# Nanobody substitutions against a Bacillaceae oligoribonuclease

Target, oligoribonuclease from Bacillaceae: MSQRDSKDHVNKKEAAKKEPTYNKSELVTNANAAFNVSPEVVVGALNSFEKEIFTVDEVKSAINKFMKRKV

Starting nanobody (VHH), numbered sequentially along the chain: QVQLQESGGGLVQAGGSLRLSCAASGSTYSFAYMGWYRQAPGKEREFVAAINLVGVTKYADSVKGRFTISRDNAKNTVYLQMNSLKPEDTAVYYCAVKALTATGREYWGQGTQVTVSS

Computed backbone of the complex, before any changes:
């Protein structure tokens, strides 16, 4: 039926759906302390997204991609 | 309300090792950084080590090469592995964390005693 059928074991590994999320303000305020980048880097990295809340992993990925493109 | 519980302190002979743990509870958020400070009798509290959310570490010069900080984000727990301990490492060690929130509040543990005898 579905490849994504809920498997209890898989839910623990892939569907971290209850991961904490943060709004842009929180992420920008903590840019240096959490990610070792300037607030402007966080703003730039998240600017292209149509959403206002992010998981830590989404932010890390976005920052990494942004920094590789040269500001 | 965030509560920090340190453990792993104690008495150890010079050259020995201890591993400190600090578990944060009562929080629905991650911490921008987690770290350790220490205060010996009659001295100012001093920075020991910190680790941020992406794994970047900082160490005081006096502990570099002997201490290793790590964190387990799933458990909101920070660890300090202390090797090659010296009598001058004797102090109360405090866990400190900075919340990943708009206010960025800092929380401190009650401290755990580490005593290194010669």
């Amino acid at each position: 039926m579905s490849q994504r059928d809920s498997k209890d074991h898989v839910n623990k590994k892939e569907a971290a759906k209850k991961e904490p999320t943060y709004n842009k303000s929180e992420l920008v305020t903590n840019a240096n302390a959490a990610f070792n980048v300037s607030p402007e880097v966080v703003v730039g990295a998240l600017n292209s997204f149509e959403k206002e809340i992010f998981t830590v992993d989404e932010v890390k990925s976005a920052i990494n991609k942004f920094m590789k493109r040269k500001v | 309300q965030v509560q920090l519980q340190e453990s792993g302190g104690g008495l150890v002979q010079a050259g020995g090792s201890l591993r400190l743990s600090c578990a944060a509870s009562g929080s629905t958020y991650s911490f921008a950084y987690m770290g350790w400070y220490r205060q010996a009798p009659g001295k100012e509290r001093e920075f020991v080590a910190a680790i941020n959310l992406v794994g970047v570490t900082k160490y005081a010069d006096s502990v570099k090469g002997r201490f290793t900080i790590s964190r387990d984000n799933a458990k909101n727990t920070v660890y300090l592995q202390m090797n090659s301990l010296k009598p001058e490492d004797t102090a109360v060690y405090y866990c400190a964390v900075k919340a990943l929130t708009a206010t960025g509040r800092e929380y401190w543990g009650q401290g755990t005693q580490v005593t290194v005898s010669s």

All structures and outcomes here are predictions from computation, and none has been checked by experiment.

## A99V+G104I

The starting sequence is the first working design, and it has no reliable modelled position on the target, so its CDR3 residues A99 and G104 have no known partners. What does enlarging both to branched hydrophobic residues do?

Prediction: The mutant underperforms in silico and is dropped. It also lacks a dependable pose, so contacts cannot explain the loss.

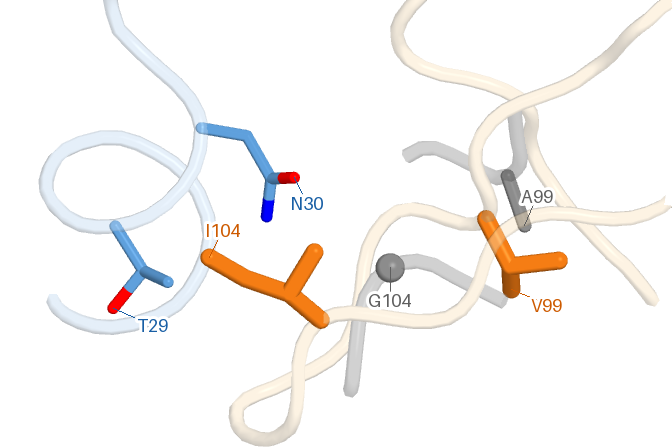
G104I and A99V near target T29 and N30, with old side chains gray, new ones orange and target residues blue. The close-ups each come from a single predicted structure, whose polar contacts are dashed; the text follows the consensus of the predictions, so the two can differ.

## N52V+A99Q

Binder N52 in CDR2 likewise has no established contacts. How does the design fare with nonpolar valine there and polar glutamine replacing A99?

Prediction: The pair is expected to hurt and is not kept. Placement stays uncertain, and neither substitution can be singled out.

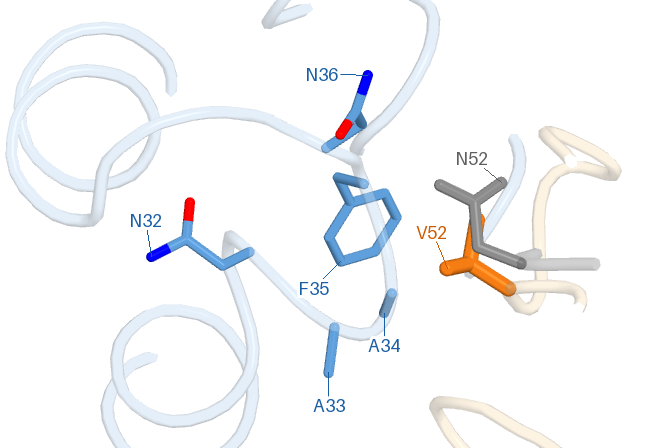
N52V beside target residues N32 through N36.

## G55D

Binder G55, also in CDR2, has no identifiable partner. Does replacing this flexible glycine with negatively charged aspartate matter?

Prediction: Performance in silico is about the same, and the working design stands. The added charge yields no settled pose.

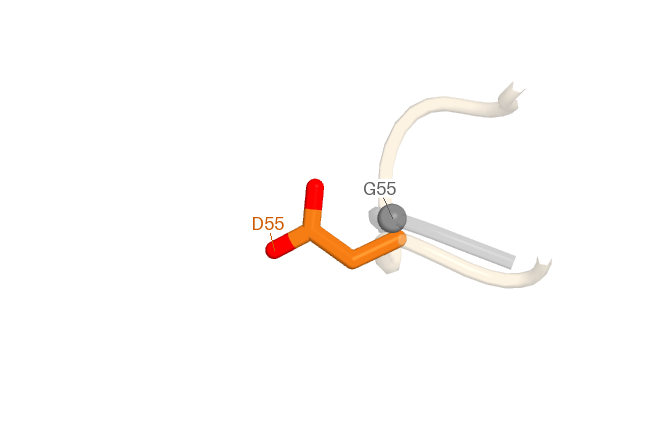
G55D, with no target residue near enough to draw.

## N52T

With the binder still unplaced, what follows if its N52 becomes threonine, shorter but still polar?

Prediction: Little change is expected, so asparagine stays. The docking remains too uncertain to interpret.

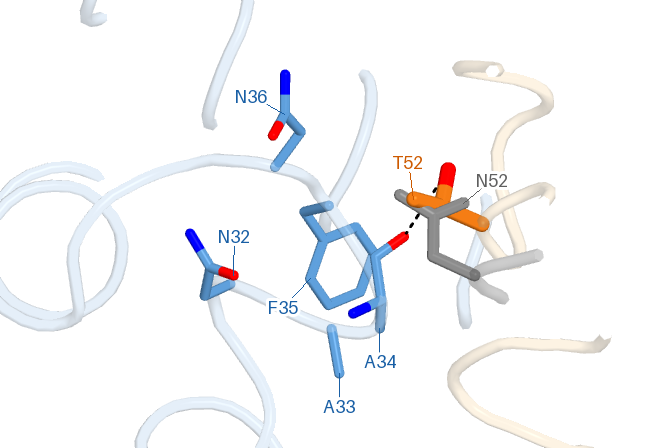
N52T beside target residues N32 through N36.

## S30L+Y33T+G55D

Binder S30 and Y33 lie in CDR1 and have no assigned contacts. What comes of making the first hydrophobic and the second smaller, alongside G55D?

Prediction: This mutant outperforms in silico and becomes the working design. A credible pose appears, with L30 against target V56, its backbone hydrogen-bonded to target Y22, and T33 against target A33. D55 makes no persistent contact and did little alone, so the CDR1 pair probably matters more, though their shares are unknown.

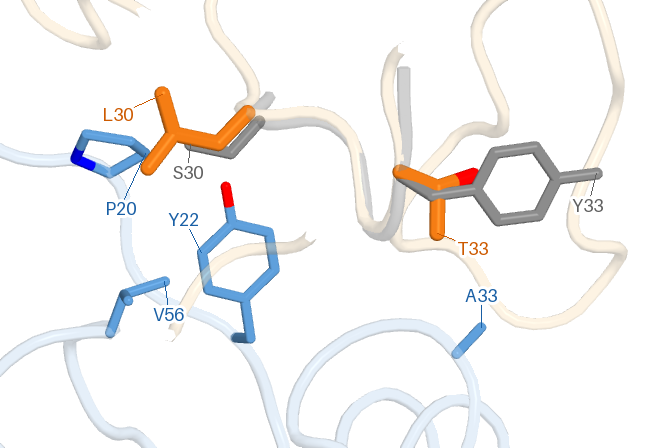
S30L and Y33T with target P20, Y22, A33 and V56.

## L53Y+T101S

In CDR2, binder L53 nestles against target A34, F35 and V56, while its backbone hydrogen-bonds to A34 and K60. In CDR3, the backbone of T101 bonds to target N30. How do tyrosine and serine compare?

Prediction: The mutant is expected to be a much weaker binder and is discarded. The pose becomes unreliable again. Tyrosine may fit leucine's hydrophobic patch poorly, but this pair cannot establish that.

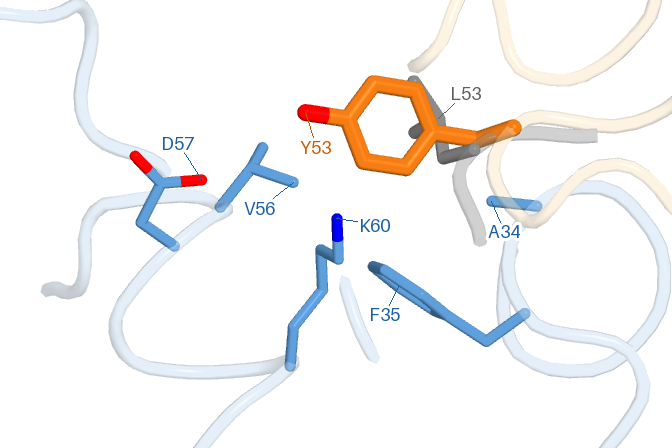
L53Y with target A34, F35, V56, D57 and K60.

## A102V

Binder A102 in CDR3 only grazes E26 and T29 on a target helix. What is the effect of a larger, branched side chain?

Prediction: Valine is expected to help and joins the working design. It rests against target S25 and E26, probably covering helix surface that alanine is too short to reach.

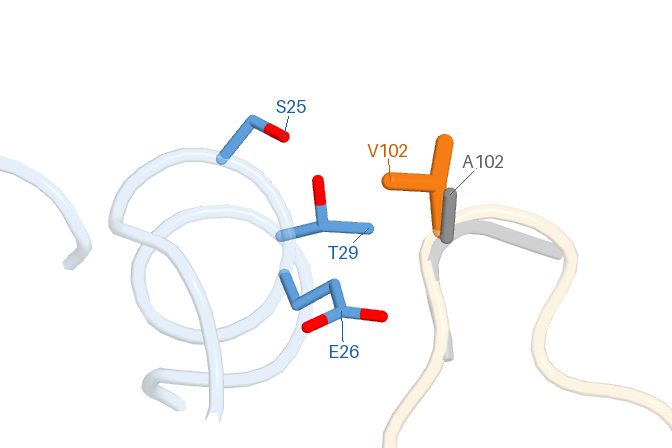
A102V with target S25, E26 and T29.

## Y29K+V56S

Binder Y29 in CDR1 leans on target Y22, and the binder's own V56 in CDR2 touches target N36. What happens with lysine and serine in their places?

Prediction: The mutant is expected to be a much stronger binder, and both substitutions are carried forward. K29 lies along target P20 and Y22 and hydrogen-bonds to the backbone of T21, while S56 bonds to N36. Binder N52 gains hydrogen bonds to target N36 and the A33 backbone, and binder V54 now meets N36. Better pairing of polar groups on the target's loops plausibly explains the joint gain.

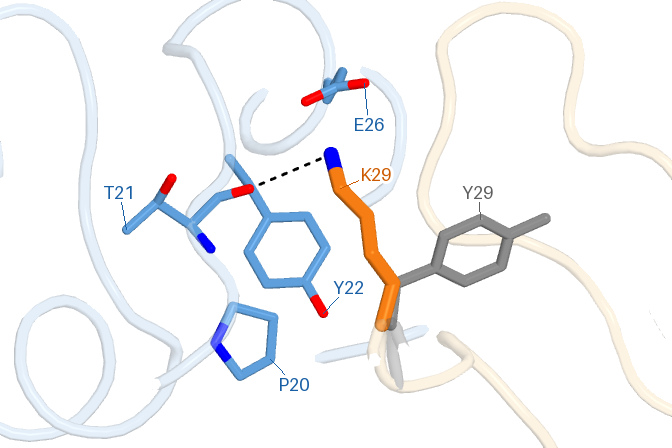
Y29K with target P20, T21, Y22 and E26.

## L30W+L53A

Binder L30 touches target V56 and bonds through its backbone to Y22, while L53 covers target A34, F35 and V56. What results from enlarging the first leucine and shrinking the second?

Prediction: The working design remains, as this mutant underperforms in silico. W30 adds target E19 and P20, but A53 keeps only A34, losing the K60 bond too. Binder N52 loses its bond to target A33, and V54 leaves N36. Uncovering the hydrophobic patch may cost more than any benefit from tryptophan.

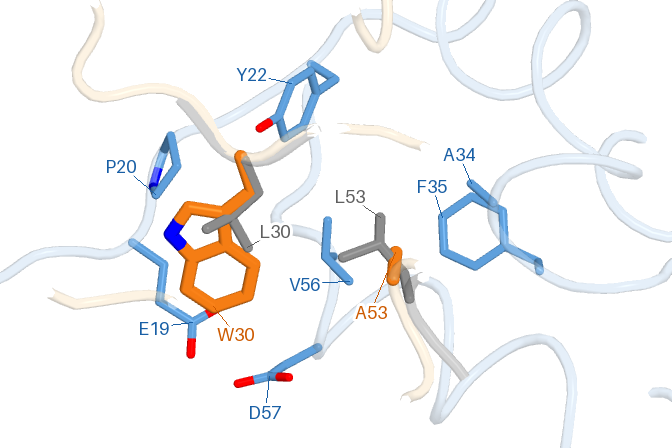
L53A and L30W with target E19, P20, Y22, A34, F35 and V56.

## A32V

Binder A32 in CDR1 sits against target N30 and A34. How does valine do here?

Prediction: It is expected to hurt, so alanine stays. V32 also reaches target A33, and binder N52 gains a bond to the A34 backbone, but binder T33 and V54 lose their contacts with A33 and N36, respectively. The extra bulk seems to displace neighbouring residues.

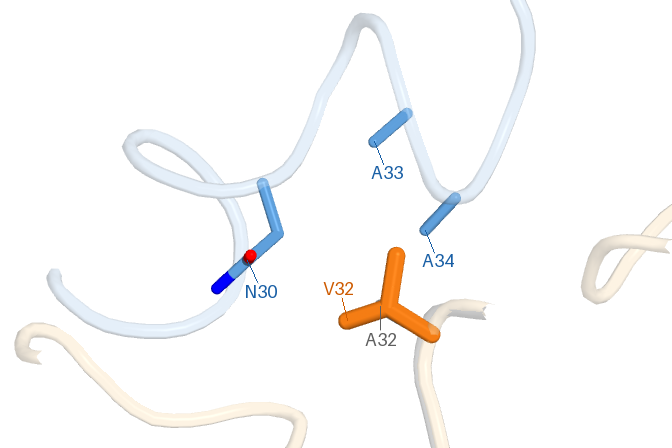
A32V with target N30, A33 and A34.

## K29Y+D55G+V102P

Binder K29 engages target P20, T21 and Y22, D55 has no lasting partner, and V102 covers target S25 and E26. What if the first two revert and the third becomes proline?

Prediction: The mutant underperforms badly in silico and is set aside. No trustworthy pose remains. Removing lysine's hydrogen bond and constraining CDR3 could both contribute, but their effects are not separated here.

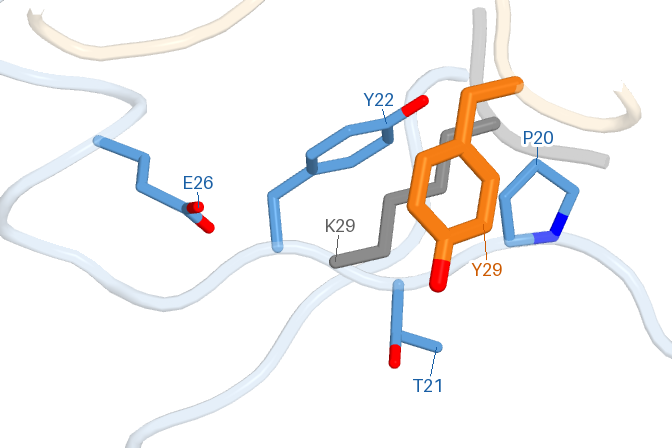
K29Y with target P20, T21, Y22 and E26.

## T33Y+N52S+L53R

Binder T33 touches target A33, N52 touches A34 and bonds to A33 and N36, and L53 occupies the hydrophobic patch. How do tyrosine, serine and arginine serve in these places?

Prediction: A much weaker binder is expected, and the working design is unchanged. Y33 still meets target A33, but S52 loses asparagine's hydrogen bonds and R53 gives up F35 and V56. Binder V54 and S56 both let go of target N36, and binder R71 comes near the similarly positive target K60. Lost CDR2 contacts and charge repulsion may share the blame.

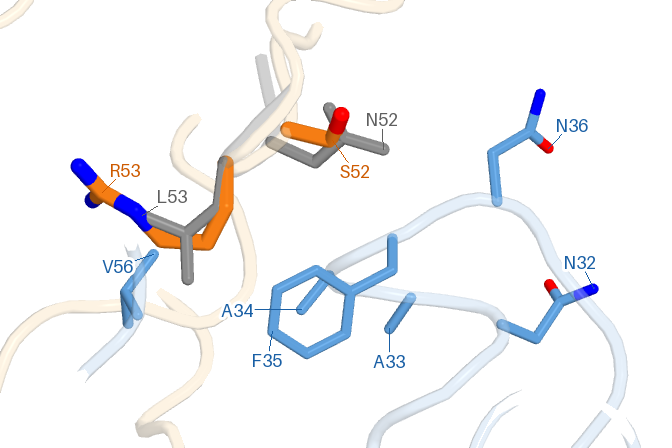
L53R and N52S with target N32 through N36 and V56.

## L30M+L53N+S56M

Binder L30 and L53 both touch target V56, and binder S56 hydrogen-bonds to target N36. What follows from methionine at 30 and 56 with asparagine at 53?

Prediction: The combination is expected to hurt greatly and is rejected. M30 preserves leucine's contacts, but N53 loses its packing on target A34 and puts a polar amide against F35 and V56. M56 touches N36 without bonding, binder K29 loses its bond to target T21, and N52 loses those to A33 and N36. Mismatched polarity in CDR2 is a likely contributor.

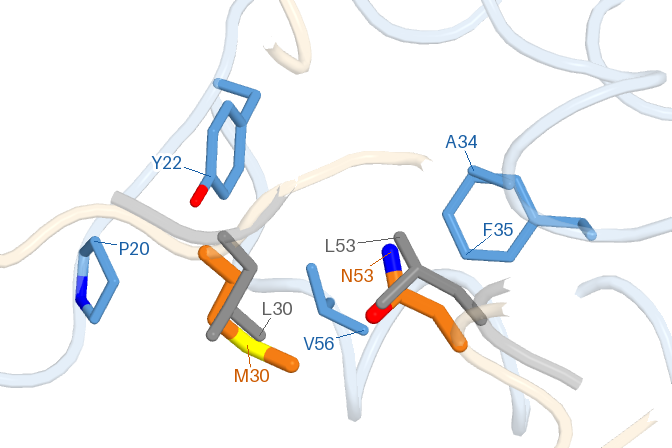
L53N and L30M with target P20, Y22, A34, F35 and V56.

## A32N

Binder A32 lies close to target A34 and the polar N30. What does asparagine do in this spot?

Prediction: It underperforms by a wide margin in silico, and alanine is retained. The new side chain hydrogen-bonds to target N30 and still touches A34, while binder N52 gains a bond to the A34 backbone. These contacts do not explain the loss, though with A32V it suggests a site too tight for larger residues.

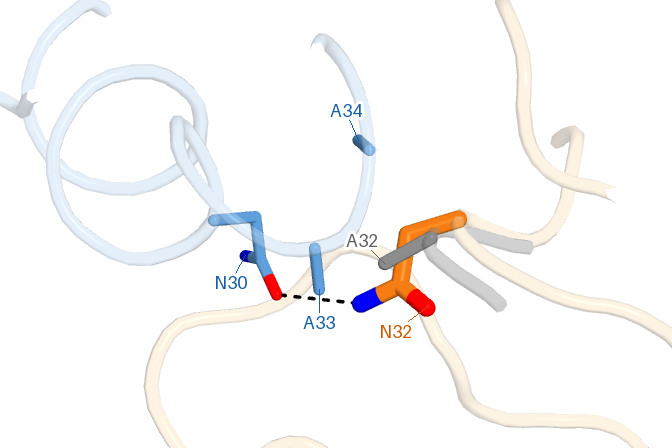
A32N with target N30, A33 and A34.

## T28F

Binder T28 in CDR1 just brushes target P20. Does an aromatic ring make a difference?

Prediction: The mutant is expected to bind about as well, and threonine stays. F28 has the same marginal contact, suggesting a position at the rim of the interface.

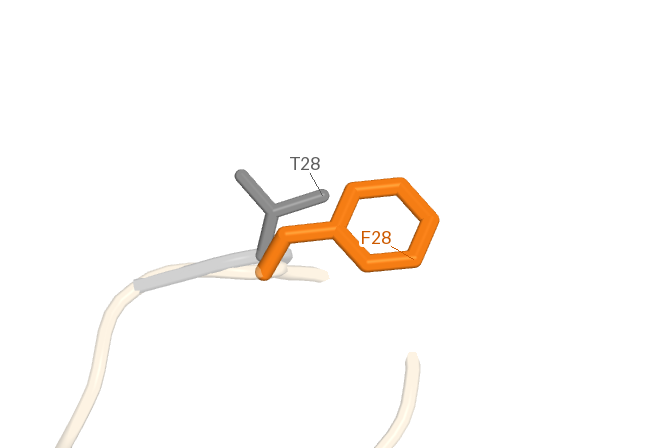
T28F, with no target residue near enough to draw.

## T28S+K98S+L100F

Binder T28 skims target P20, and K98 in CDR3 skims N30 and A33. Binder L100 sits among target Y22, E26, L27 and N30. How do two serines and a phenylalanine compare?

Prediction: This mutant is expected to be a weaker binder and is not adopted. S28 still skims P20, and S98 has no stable contact. F100 extends to target A34 and F35, while binder V54 loses N36. The ring may shift the fit, although the serines could also be responsible.

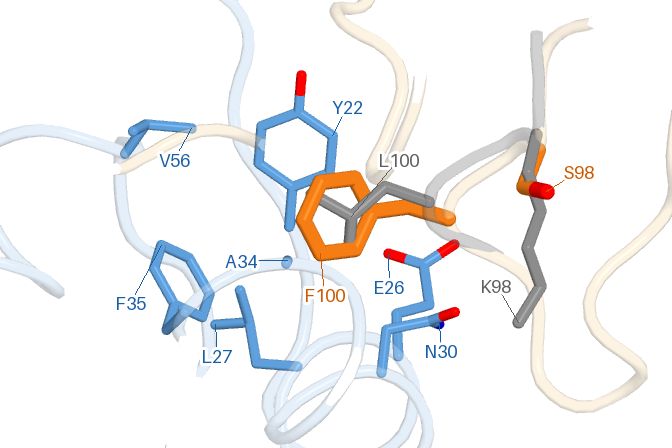
L100F and K98S with target Y22, E26, L27, N30, A34 and F35.

## T101S

Binder T101 hydrogen-bonds through its backbone to target N30. What does removing its methyl group do alone?

Prediction: The two perform about equally in silico, so threonine remains. Serine keeps the backbone bond. This points toward L53Y as the cause of the earlier L53Y+T101S loss, though that mutant had a different background.

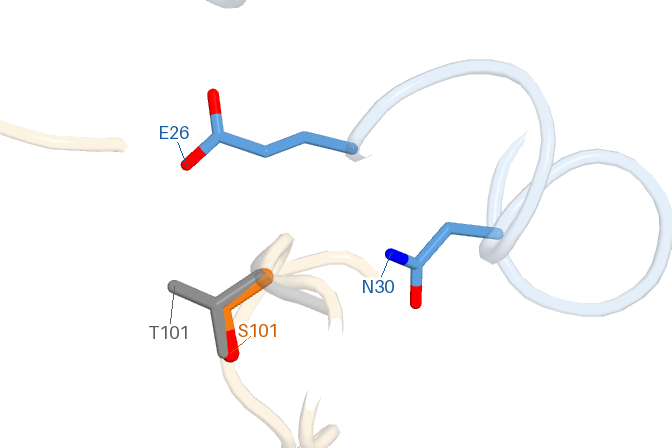
T101S with target E26 and N30.

## K29Y+T101S+V102L

Binder K29 touches target P20 and Y22 and bonds to T21, T101 bonds to N30, and V102 covers S25 and E26. What is the result with tyrosine, serine and leucine?

Prediction: Together they are expected to hurt, and none is kept. S101 and L102 preserve the old contacts, while Y29 retains the packing but loses the T21 bond. That bond is a plausible cause, although a cost from leucine cannot be excluded.

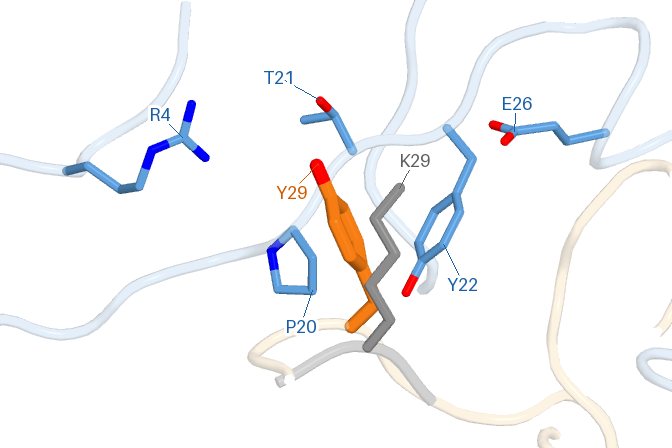
K29Y with target R4, P20, T21, Y22 and E26.

## V102P

Binder V102 rests on target S25 and E26. How does proline fare without other substitutions?

Prediction: The mutant is expected to be a far weaker binder, so valine stays. P102 touches only E26, and binder L100 loses target E26 and L27. Proline's rigid backbone probably reshapes CDR3, which may also account for much of the K29Y+D55G+V102P loss.

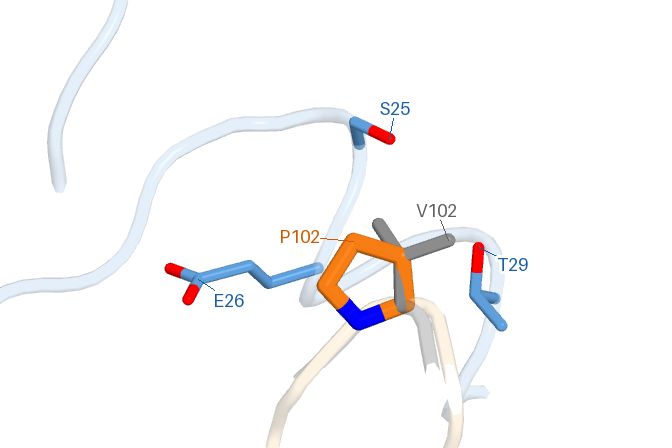
V102P with target S25, E26 and T29.

## What the predictions favor

The best design carries Y29K+S30L+Y33T+G55D+V56S+A102V. It has a confidently modelled interface and far outperforms the starting nanobody in silico.

Its sequence: QVQLQESGGGLVQAGGSLRLSCAASGSTKLFATMGWYRQAPGKEREFVAAINLVDSTKYADSVKGRFTISRDNAKNTVYLQMNSLKPEDTAVYYCAVKALTVTGREYWGQGTQVTVSS

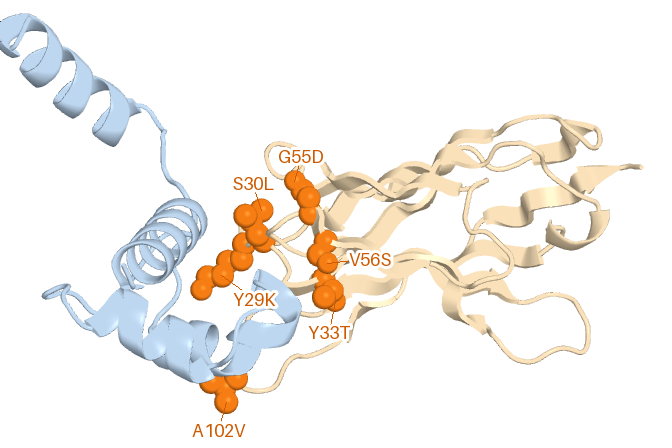
The whole final complex, with the target pale blue, the binder pale orange and side chains that differ from the start as orange spheres.

The predictions favor moderately sized hydrophobic residues against the target's helices: binder L53 on A34, F35 and V56, L30 on V56, L100 among Y22, E26, L27 and N30, and V102 on S25 and E26. Small residues suit the area around target A33 and A34, with alanine at binder position 32 and threonine at 33.

On the target's loops, they favor hydrogen-bonding side chains: binder K29 for the T21 backbone, and N52 and S56 for N36, with V54 packed alongside. Binder position 28 tolerates phenylalanine, and 101, which bonds through its backbone, accepts serine.

The clearest things to avoid are larger residues at binder position 32 and proline at 102. Every mutant replacing L53 also loses ground, though always with other substitutions present. Extra contacts alone are a poor guide, since the predictions favor keeping the fit of the neighbouring residues intact.